A tyrosine juts from a loop of bacterial adenine phosphoribosyltransferase, and our 70-residue minibinder starts out gathered around it. Elsewhere, a binder strand pairs with a target strand and a helix rests against a second loop. The structures here are all models, and every verdict on binding is a prediction drawn from them, never a measurement.

Target: MDFDKIVGRVQDFPKKGILFYDLMPVFQDPVSFRALIAEMAKPYLSDSIKKVVGIEARGFILGAPIADRIGAGFVPVRKKGKLPGEVSSLSYQLEYGTDTIEVQAGAIKPGDKVLLVDDLLATGGTARAAIDLIKKQGGEVLCVSVAIELTGIGGRERVAPVPIKSILVYPA

Starting binder: DFDFDDDDDDDDIEDLRELLEFLGDELPDMPGVIVPTGKFKNPKLRRILLDSYESGLFDPEKVEEYLKKQ

Computed backbone of the complex, before any changes:
């Protein structure tokens, strides 16, 4: 399926001079949504992935159905203070500040093979932080899988050596 | 002149203020990505907006302070 022809392109949203690539036309149509999940899951059907991690909140949308398709559990990574119970936390540097992400204690077991899923890879900062948080729990991130990758902004380099699989690739 | 970034800093702040008048203190949070085009040529502003959209963390006051220090 040619997802590039389905992706919405909204010129001047949210404001003049900005182009929005909209994944909702792909998600809201049952044929294209099923095809997207199937394509993103296909490389991992024969792997022994134990957990799919999605980064809040947009990574939950693709991460949960991919986890189901490949027979893995789903684990959310969220901003500080949003998860119940005992958590593991990691603070990381953004372009102009810091942020903290968390995972529930014990959600990733030592030796778990993990697929990290999100809608977007751009600068790679959030993905890098999630990779490091998963490793802190003893997990091994086999791949980062995203619907959209932006090139020319260093995201792929930021997450290296973890490989990236992208459905759509656009320049930043 | 030893300040190679001076013109970029003024353009970045004005571009950010125009965007903020529309958004307030939030970027849209929809599956997909925003890509600045046209007058948002400055690489620092582009990186900040894309990093903010990717992470979901956007603090316009801190962005403005950061741009003034560059």
């Amino acid at each position: 399926m040619d997802f590039d022809k389905i992706v919405g392109r909204v010129q001047d949203f949210p404001k003049k001079g900005i182009l929005f690539y909209d994944l909702m036309p792909v998600f809201q149509d049952p044929v294209s949504f099923r095809a997207l999940i199937a394509e993103m899951a296909k490389p991992y059907l024969s792997d022994s992935i134990k957990k799919v991690v999605g980064i809040e909140a947009r990574g939950f949308i693709l991460g949960a159905p991919i986890a189901d398709r490949i027979g893995a559990g789903f684990v959310p990574v969220r901003k500080k203070g949003k998860l119940p119970g005992e958590v593991s936390s990691l603070s990381y540097q953004l372009e102009y500040g810091t942020d903290t992400i968390e995972v529930q204690a014990g959600a990733i077991k030592p030796g778990d093979k993990v697929l990290l899923v999100d809608d977007l890879l751009a600068t790679g900062g959030t993905a890098r932080a999630a990779i490091d948080l998963i490793k802190k729990q003893g997990g091994e991130v086999l791949c980062v899988s995203v619907a959209i990758e932006l090139t020319g902004i260093g995201g792929r380099e930021r997450v290296a050596p973890v490989p990236i699989k992208s459905i759509l690739v656009y320049p930043a | 002149d030893f300040d190679f970034d001076d013109d970029d800093d003024d353009d970045d702040i004005e571009d950010l203020r125009e965007l903020l008048e529309f958004l307030g203190d939030e970027l849209p949070d929809m599956p997909g990505v925003i890509v600045p085009t046209g007058k948002f040529k400055n690489p620092k502003l582009r990186r900040i907006l894309l990093d903010s959209y990717e992470s979901g963390l956007f603090d316009p006051e801190k962005v403005e302070e950061y741009l003034k220090k560059q």

Each step mutates the template, meaning the best binder so far.

The binder's loop residue L57 lies against target L94 and D99, with a backbone hydrogen bond to that tyrosine, Y96. Is L57N deleterious to binding? No, it is predicted to help, and it enters the template. Asparagine keeps those contacts and adds hydrogen bonds to Y96 and D99, so a polar group probably suits these neighbors better than leucine does.

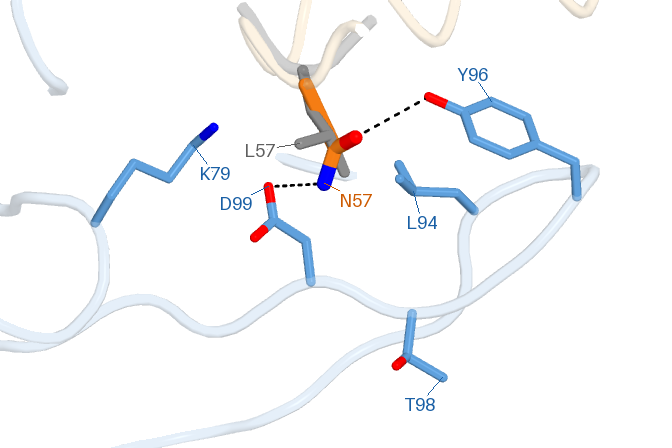
L57N near target L94, Y96 and D99, with the old side chain gray, the new one orange and the target blue. Each close-up shows one of several predicted models, with close polar atoms joined by dashes; the description keeps to bonds found in a majority of the models.

In the binder's first helix, L19 sits against target P14, K15 and I18, while K62 in the third grazes Y96 and G97. Should L19G+K62M keep, gain or lose binding? The prediction is a loss. Methionine settles against Y96, but glycine makes no lasting contact. Losing leucine's hydrophobic surface is a plausible cause, though the pair leaves that unproven.

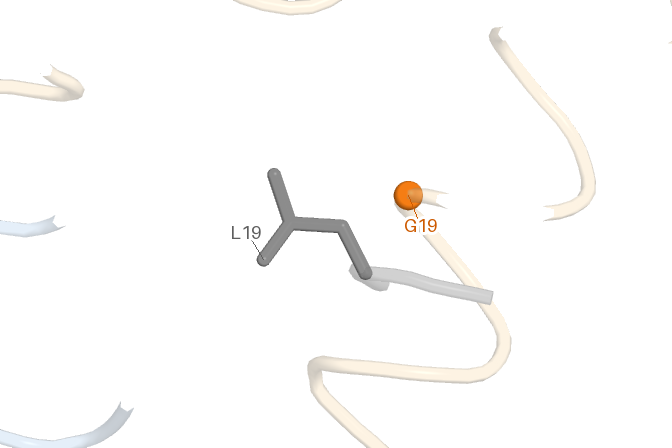
L19G, with the old binder overlaid on the new pose and no target residue near enough to draw.

Binder F22, in the first helix, rests on target P14, and loop residue G56 hydrogen-bonds to K79 through its backbone. Does F22Q+G56D disrupt the association? No, the modeled association is about the same. Glutamine touches both P14 and K15; aspartate keeps the K79 bond but approaches the target's negative E56. Both may be harmless, or their effects may cancel.

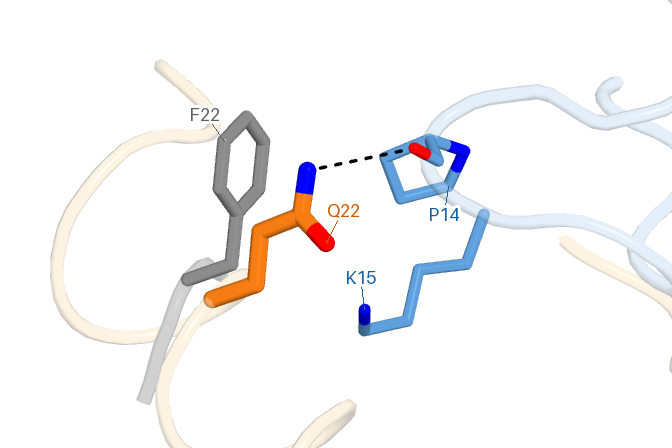
F22Q beside target P14 and K15.

Just before the binder's strand, G32 brushes target F20, Y21, L23, R58 and D119. Does G32R make the binder stick better? No, predicted binding is worse. Arginine leans on F20, while binder V33 loses target L150 and K37's predecessor in the strand-pairing region, T37, loses its backbone bond to G17. A large side chain here seems to unsettle the pairing.

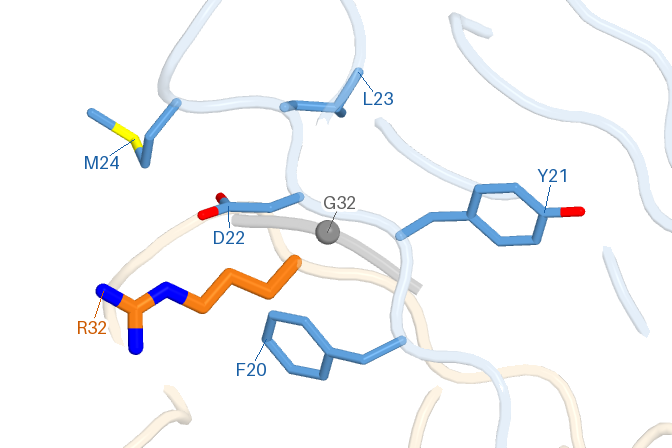
G32R among target F20, Y21, D22, L23 and M24.

Along with that lightly touching glycine, consider binder L50, which meets target L150 and I153 from the second helix. Does G32K+L50Y improve complementarity? No, computed binding worsens. Lysine contacts F20 and tyrosine extends to A122 and A172, but the salt bridge from binder R47 to target E95 disappears. The arginine result makes position 32 a suspect without clearing the tyrosine.

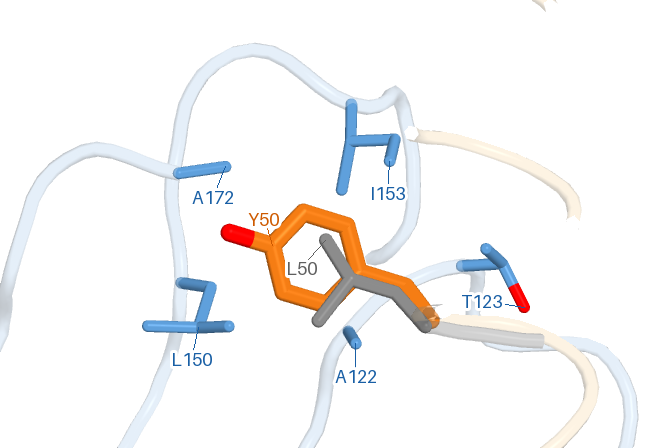
L50Y with target A122, T123, L150, I153 and A172.

The binder's strand residue V35 pairs with the backbone of target L19 and touches Y21, L150 and A172; V63, in the third helix, touches Y96. Is V35Y+V63M deleterious? Yes, according to the prediction. Tyrosine keeps the pairing and gains a hydrogen bond to the P171 backbone, but gives up L150, while methionine stays on Y96. Either larger residue may fit less neatly than valine.

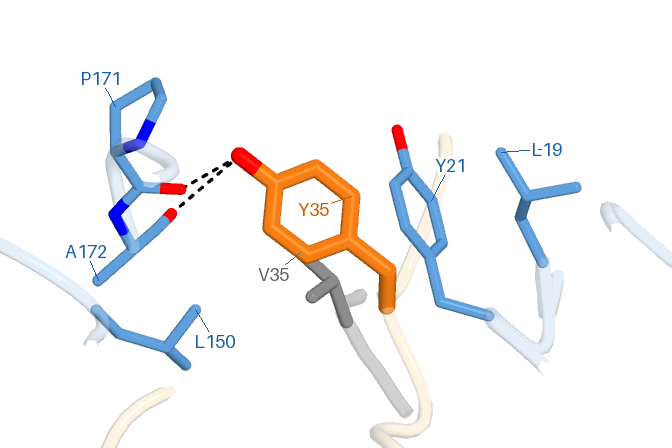
V35Y near target L19, Y21, L150, P171 and A172.

Binder K62 only skims target Y96 and G97. Is K62A expected to keep, gain or lose binding? It is likely to keep it, and the template stands. Alanine still just reaches Y96, suggesting that the long, charged lysine contributes little.

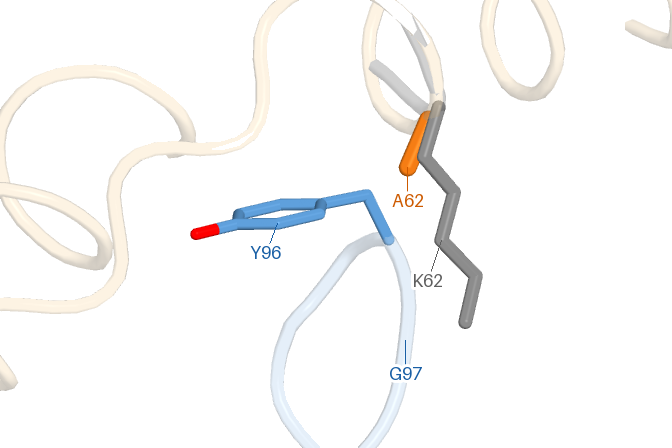
K62A beside target Y96 and G97.

On the binder's second helix, I48 contacts target E95 and Y96, and L50 contacts L150 and I153. Does I48R+L50A disrupt the association? Yes, it is predicted to weaken. Arginine keeps both of isoleucine's partners, but alanine scarcely reaches leucine's. Leaving that hydrophobic patch uncovered could explain the loss, although arginine may share the blame.

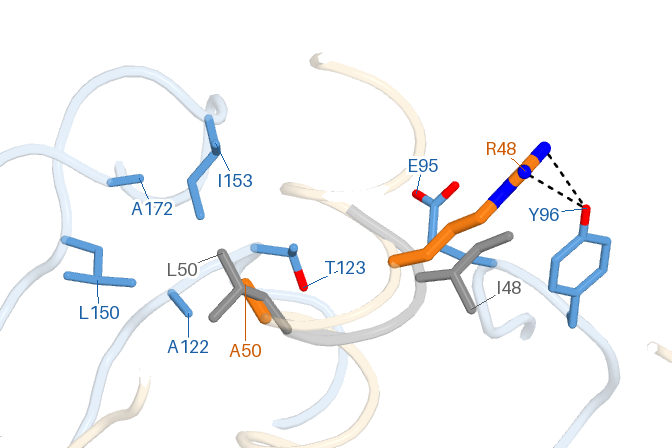
I48R+L50A, with target E95, Y96, L150 and I153.

From the same helix, binder E54 hydrogen-bonds to the backbone of target A122, T123 and G124, and to the T123 side chain. Would E54R make the binder stick better? No, modeled binding falls. Arginine finds a salt bridge with D118 and touches T126, but abandons those hydrogen bonds and nears the positive R58. Backbone NH groups in a loop make a natural cradle for a carboxylate, which arginine probably cannot use.

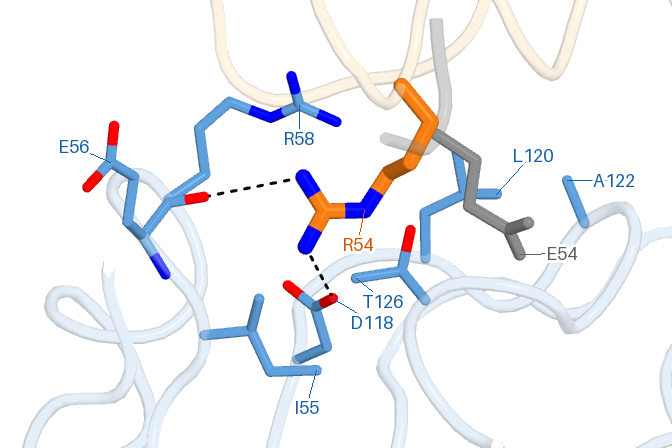
E54R among target R58, D118, A122 and T126.

Nearby, binder S52 makes a hydrogen bond to target Y96. Does S52P improve the fit? No, binding is predicted to worsen. Proline contacts R58 and L120 instead, and binder N57 also loses its bonds to Y96. With no backbone NH to offer, proline may distort the helix and pull this region off the tyrosine.

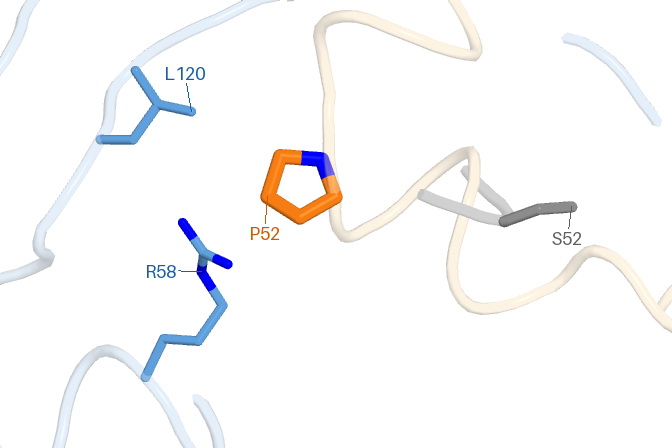
S52P near target R58 and L120, with the old binder overlaid on the new pose.

Back in the third helix, binder K62 has its glancing contact with target Y96 and G97. Is K62H deleterious? No, it is computed to be neutral and is not adopted. Histidine hardly meets Y96 either, as we might expect at the edge of an interface.

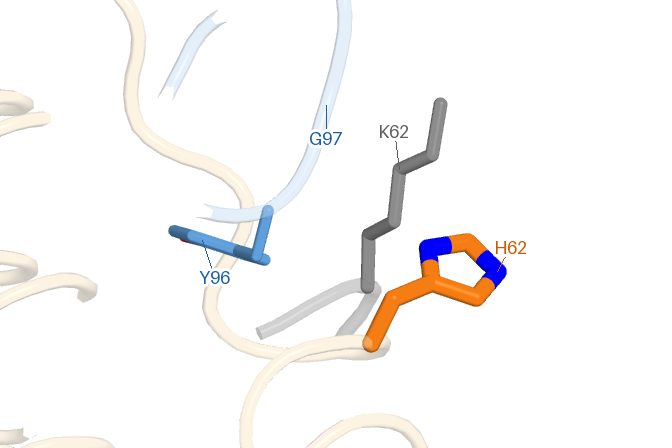
K62H beside target Y96 and G97.

Binder F22 lies on target P14, and S52 bonds to Y96. Will F22Y+S52E keep, gain or lose binding? The model expects it to keep about what it had, so the template stays. Tyrosine adds K15 to the P14 contact, and glutamate both bonds to Y96 and lies against it. Each appears able to do its predecessor's job.

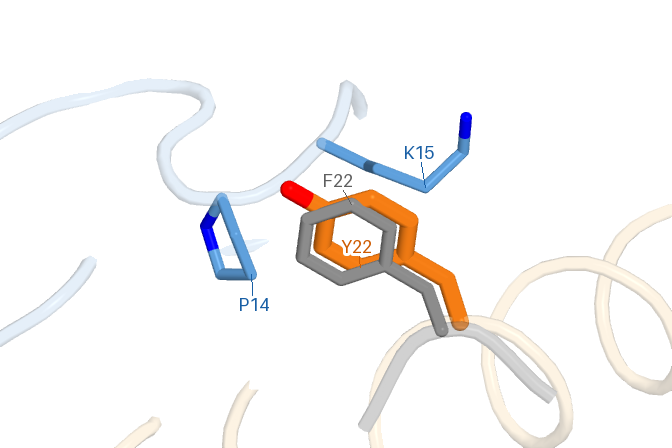
F22Y next to target P14 and K15.

In the second helix, binder D51 touches target L94 and hydrogen-bonds to T123 and the E95 backbone. Does D51E disrupt the association? No, it is predicted to promote it, and E51 joins N57 in the template. Glutamate lets go of T123, keeps L94 and the backbone bond, and now packs against E95, whose side chain gains a hydrogen bond from binder Y66. The extra methylene may let it sit more comfortably along this loop.

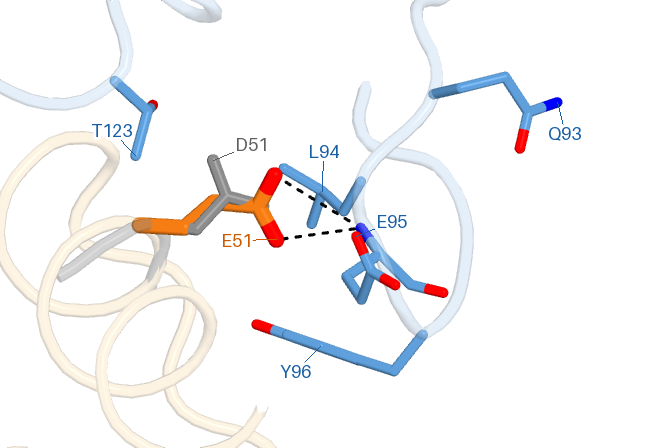
D51E with target L94, E95, Y96 and T123.

In this template, the binder's loop residue G56 is only just in contact with target K79. Does G56D on its own make the binder stick better? No, predicted binding declines. Aspartate makes a backbone hydrogen bond to K79, so the local contacts offer no clear explanation. The earlier neutral result came with F22Q and a different template, and either difference could matter.

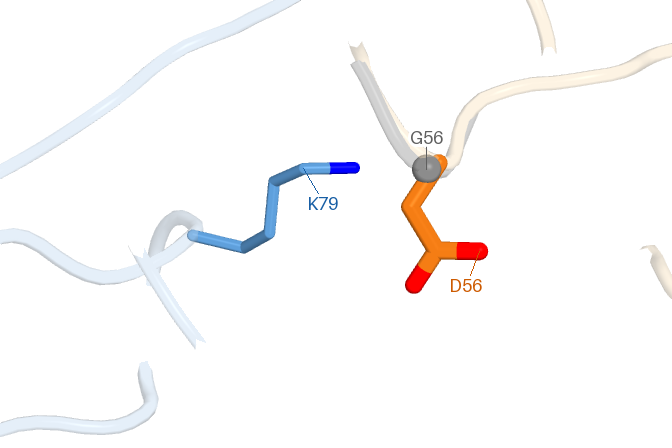
G56D beside target K79.

Binder D59, in the loop before the third helix, sits at the fringe of target Y96. Does D59P improve complementarity? No, computed binding drops. Proline rests on Y96, but the bond from binder Y66 to target E95 is lost. A stiffer loop may shift the helix that follows.

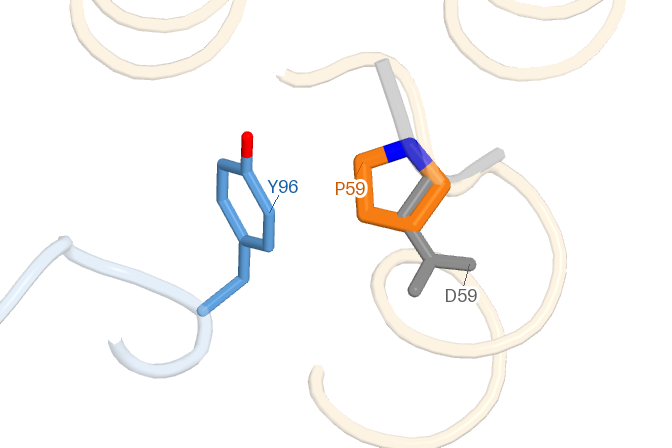
D59P beside target Y96.

The backbone of binder G32 now hydrogen-bonds to target D119, while I48 lies against E95 and Y96. Is G32Y+I48R deleterious? Yes, and the predicted loss is large. Tyrosine trades the D119 bond for contact with F20, binder M30 loses F20, and arginine retains only Y96. The two effects cannot be separated, but every larger residue tried at 32 has landed on F20 in a poorer design, which suggests there is little room.

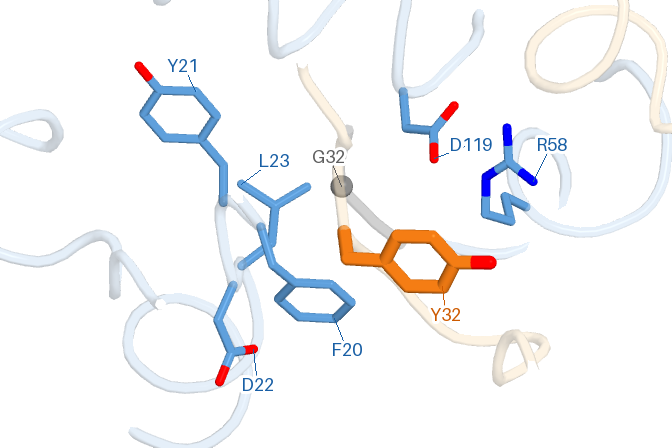
G32Y among target F20, Y21, L23, R58 and D119.

Binder E51 lies along target L94 and E95, and E54 bonds to the loop from A122 to G124. Should E51H+E54D keep, gain or lose binding? It is predicted to lose a great deal. Histidine keeps the E95 backbone bond and reaches Y96 and T123. Aspartate bonds to T123 and, through its backbone, T126, but misses glutamate's bonds to the loop backbone. It may simply be too short, though histidine's share is unknown.

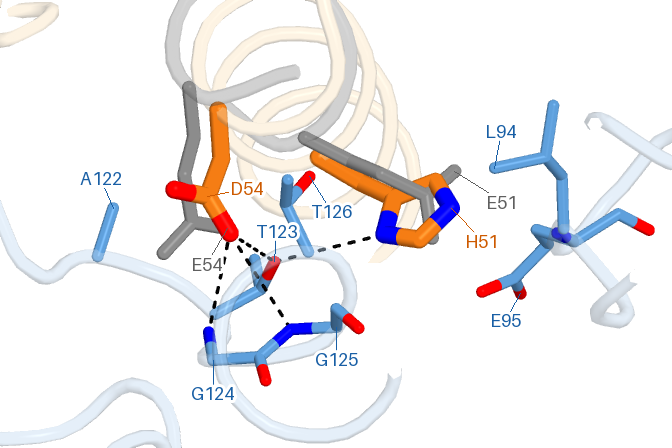
E51H+E54D, with target L94, E95, A122, T123, G124 and T126.

In loops on either side of the binder's strand, L27 touches target F13, while T37 touches L19 and hydrogen-bonds to Q11 and G17. Does L27M+T37K disrupt the association? No, the modeled association improves, and both mutations are kept. Methionine reaches F20 as well as F13. Lysine retains L19 and the backbone pairing with G17, but loses threonine's side-chain bonds. Flexible methionine bridging two aromatic rings is an appealing explanation, but neither mutation is tested alone.

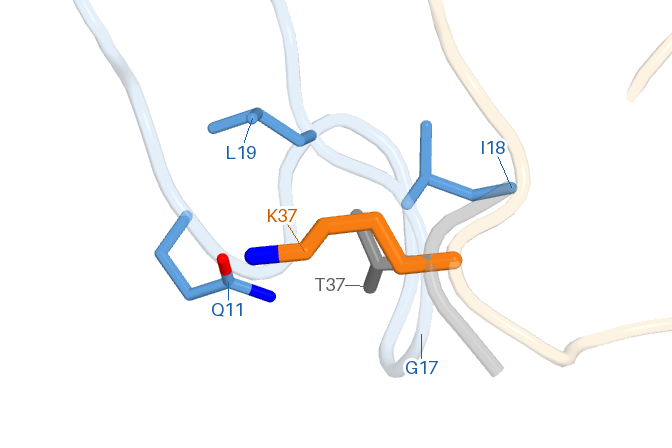
T37K near target Q11, G17, I18 and L19.

The best design overall carries L27M+T37K+D51E+L57N. It is predicted to bind far better than the starting binder, with a confidently modeled interface.

Final binder: DFDFDDDDDDDDIEDLRELLEFLGDEMPDMPGVIVPKGKFKNPKLRRILLESYESGNFDPEKVEEYLKKQ

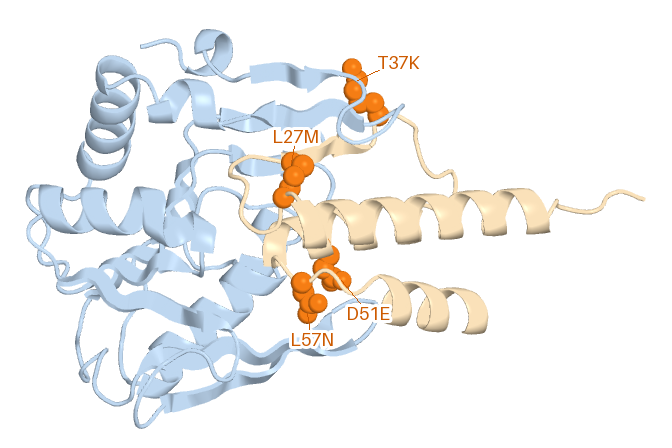
The final complex, with the target pale blue, the binder pale orange and the mutated side chains as orange spheres.

So what does this target want? The predictions favor a strand whose V33 and V35 pair with target Y21 and L19, with glycine just before it at 32. The best design also keeps hydrophobic side chains at binder 19, 27 and 50, covering target P14 and I18, F13 and F20, and L150 and I153, though the evidence for each comes from paired mutations.

On the polar side, the predictions favor glutamate at 54 for the target's A122 to G124 loop, glutamate over aspartate at 51 beside L94 and E95, and asparagine at 57 to bond with Y96. Binder I48, V63 and Y66 complete the surround of that tyrosine, while positions 22 and 62 look more forgiving. The models argue against bulk at 32, a positive charge at 54, proline at 52 or 59 and, in the later template, aspartate at 56.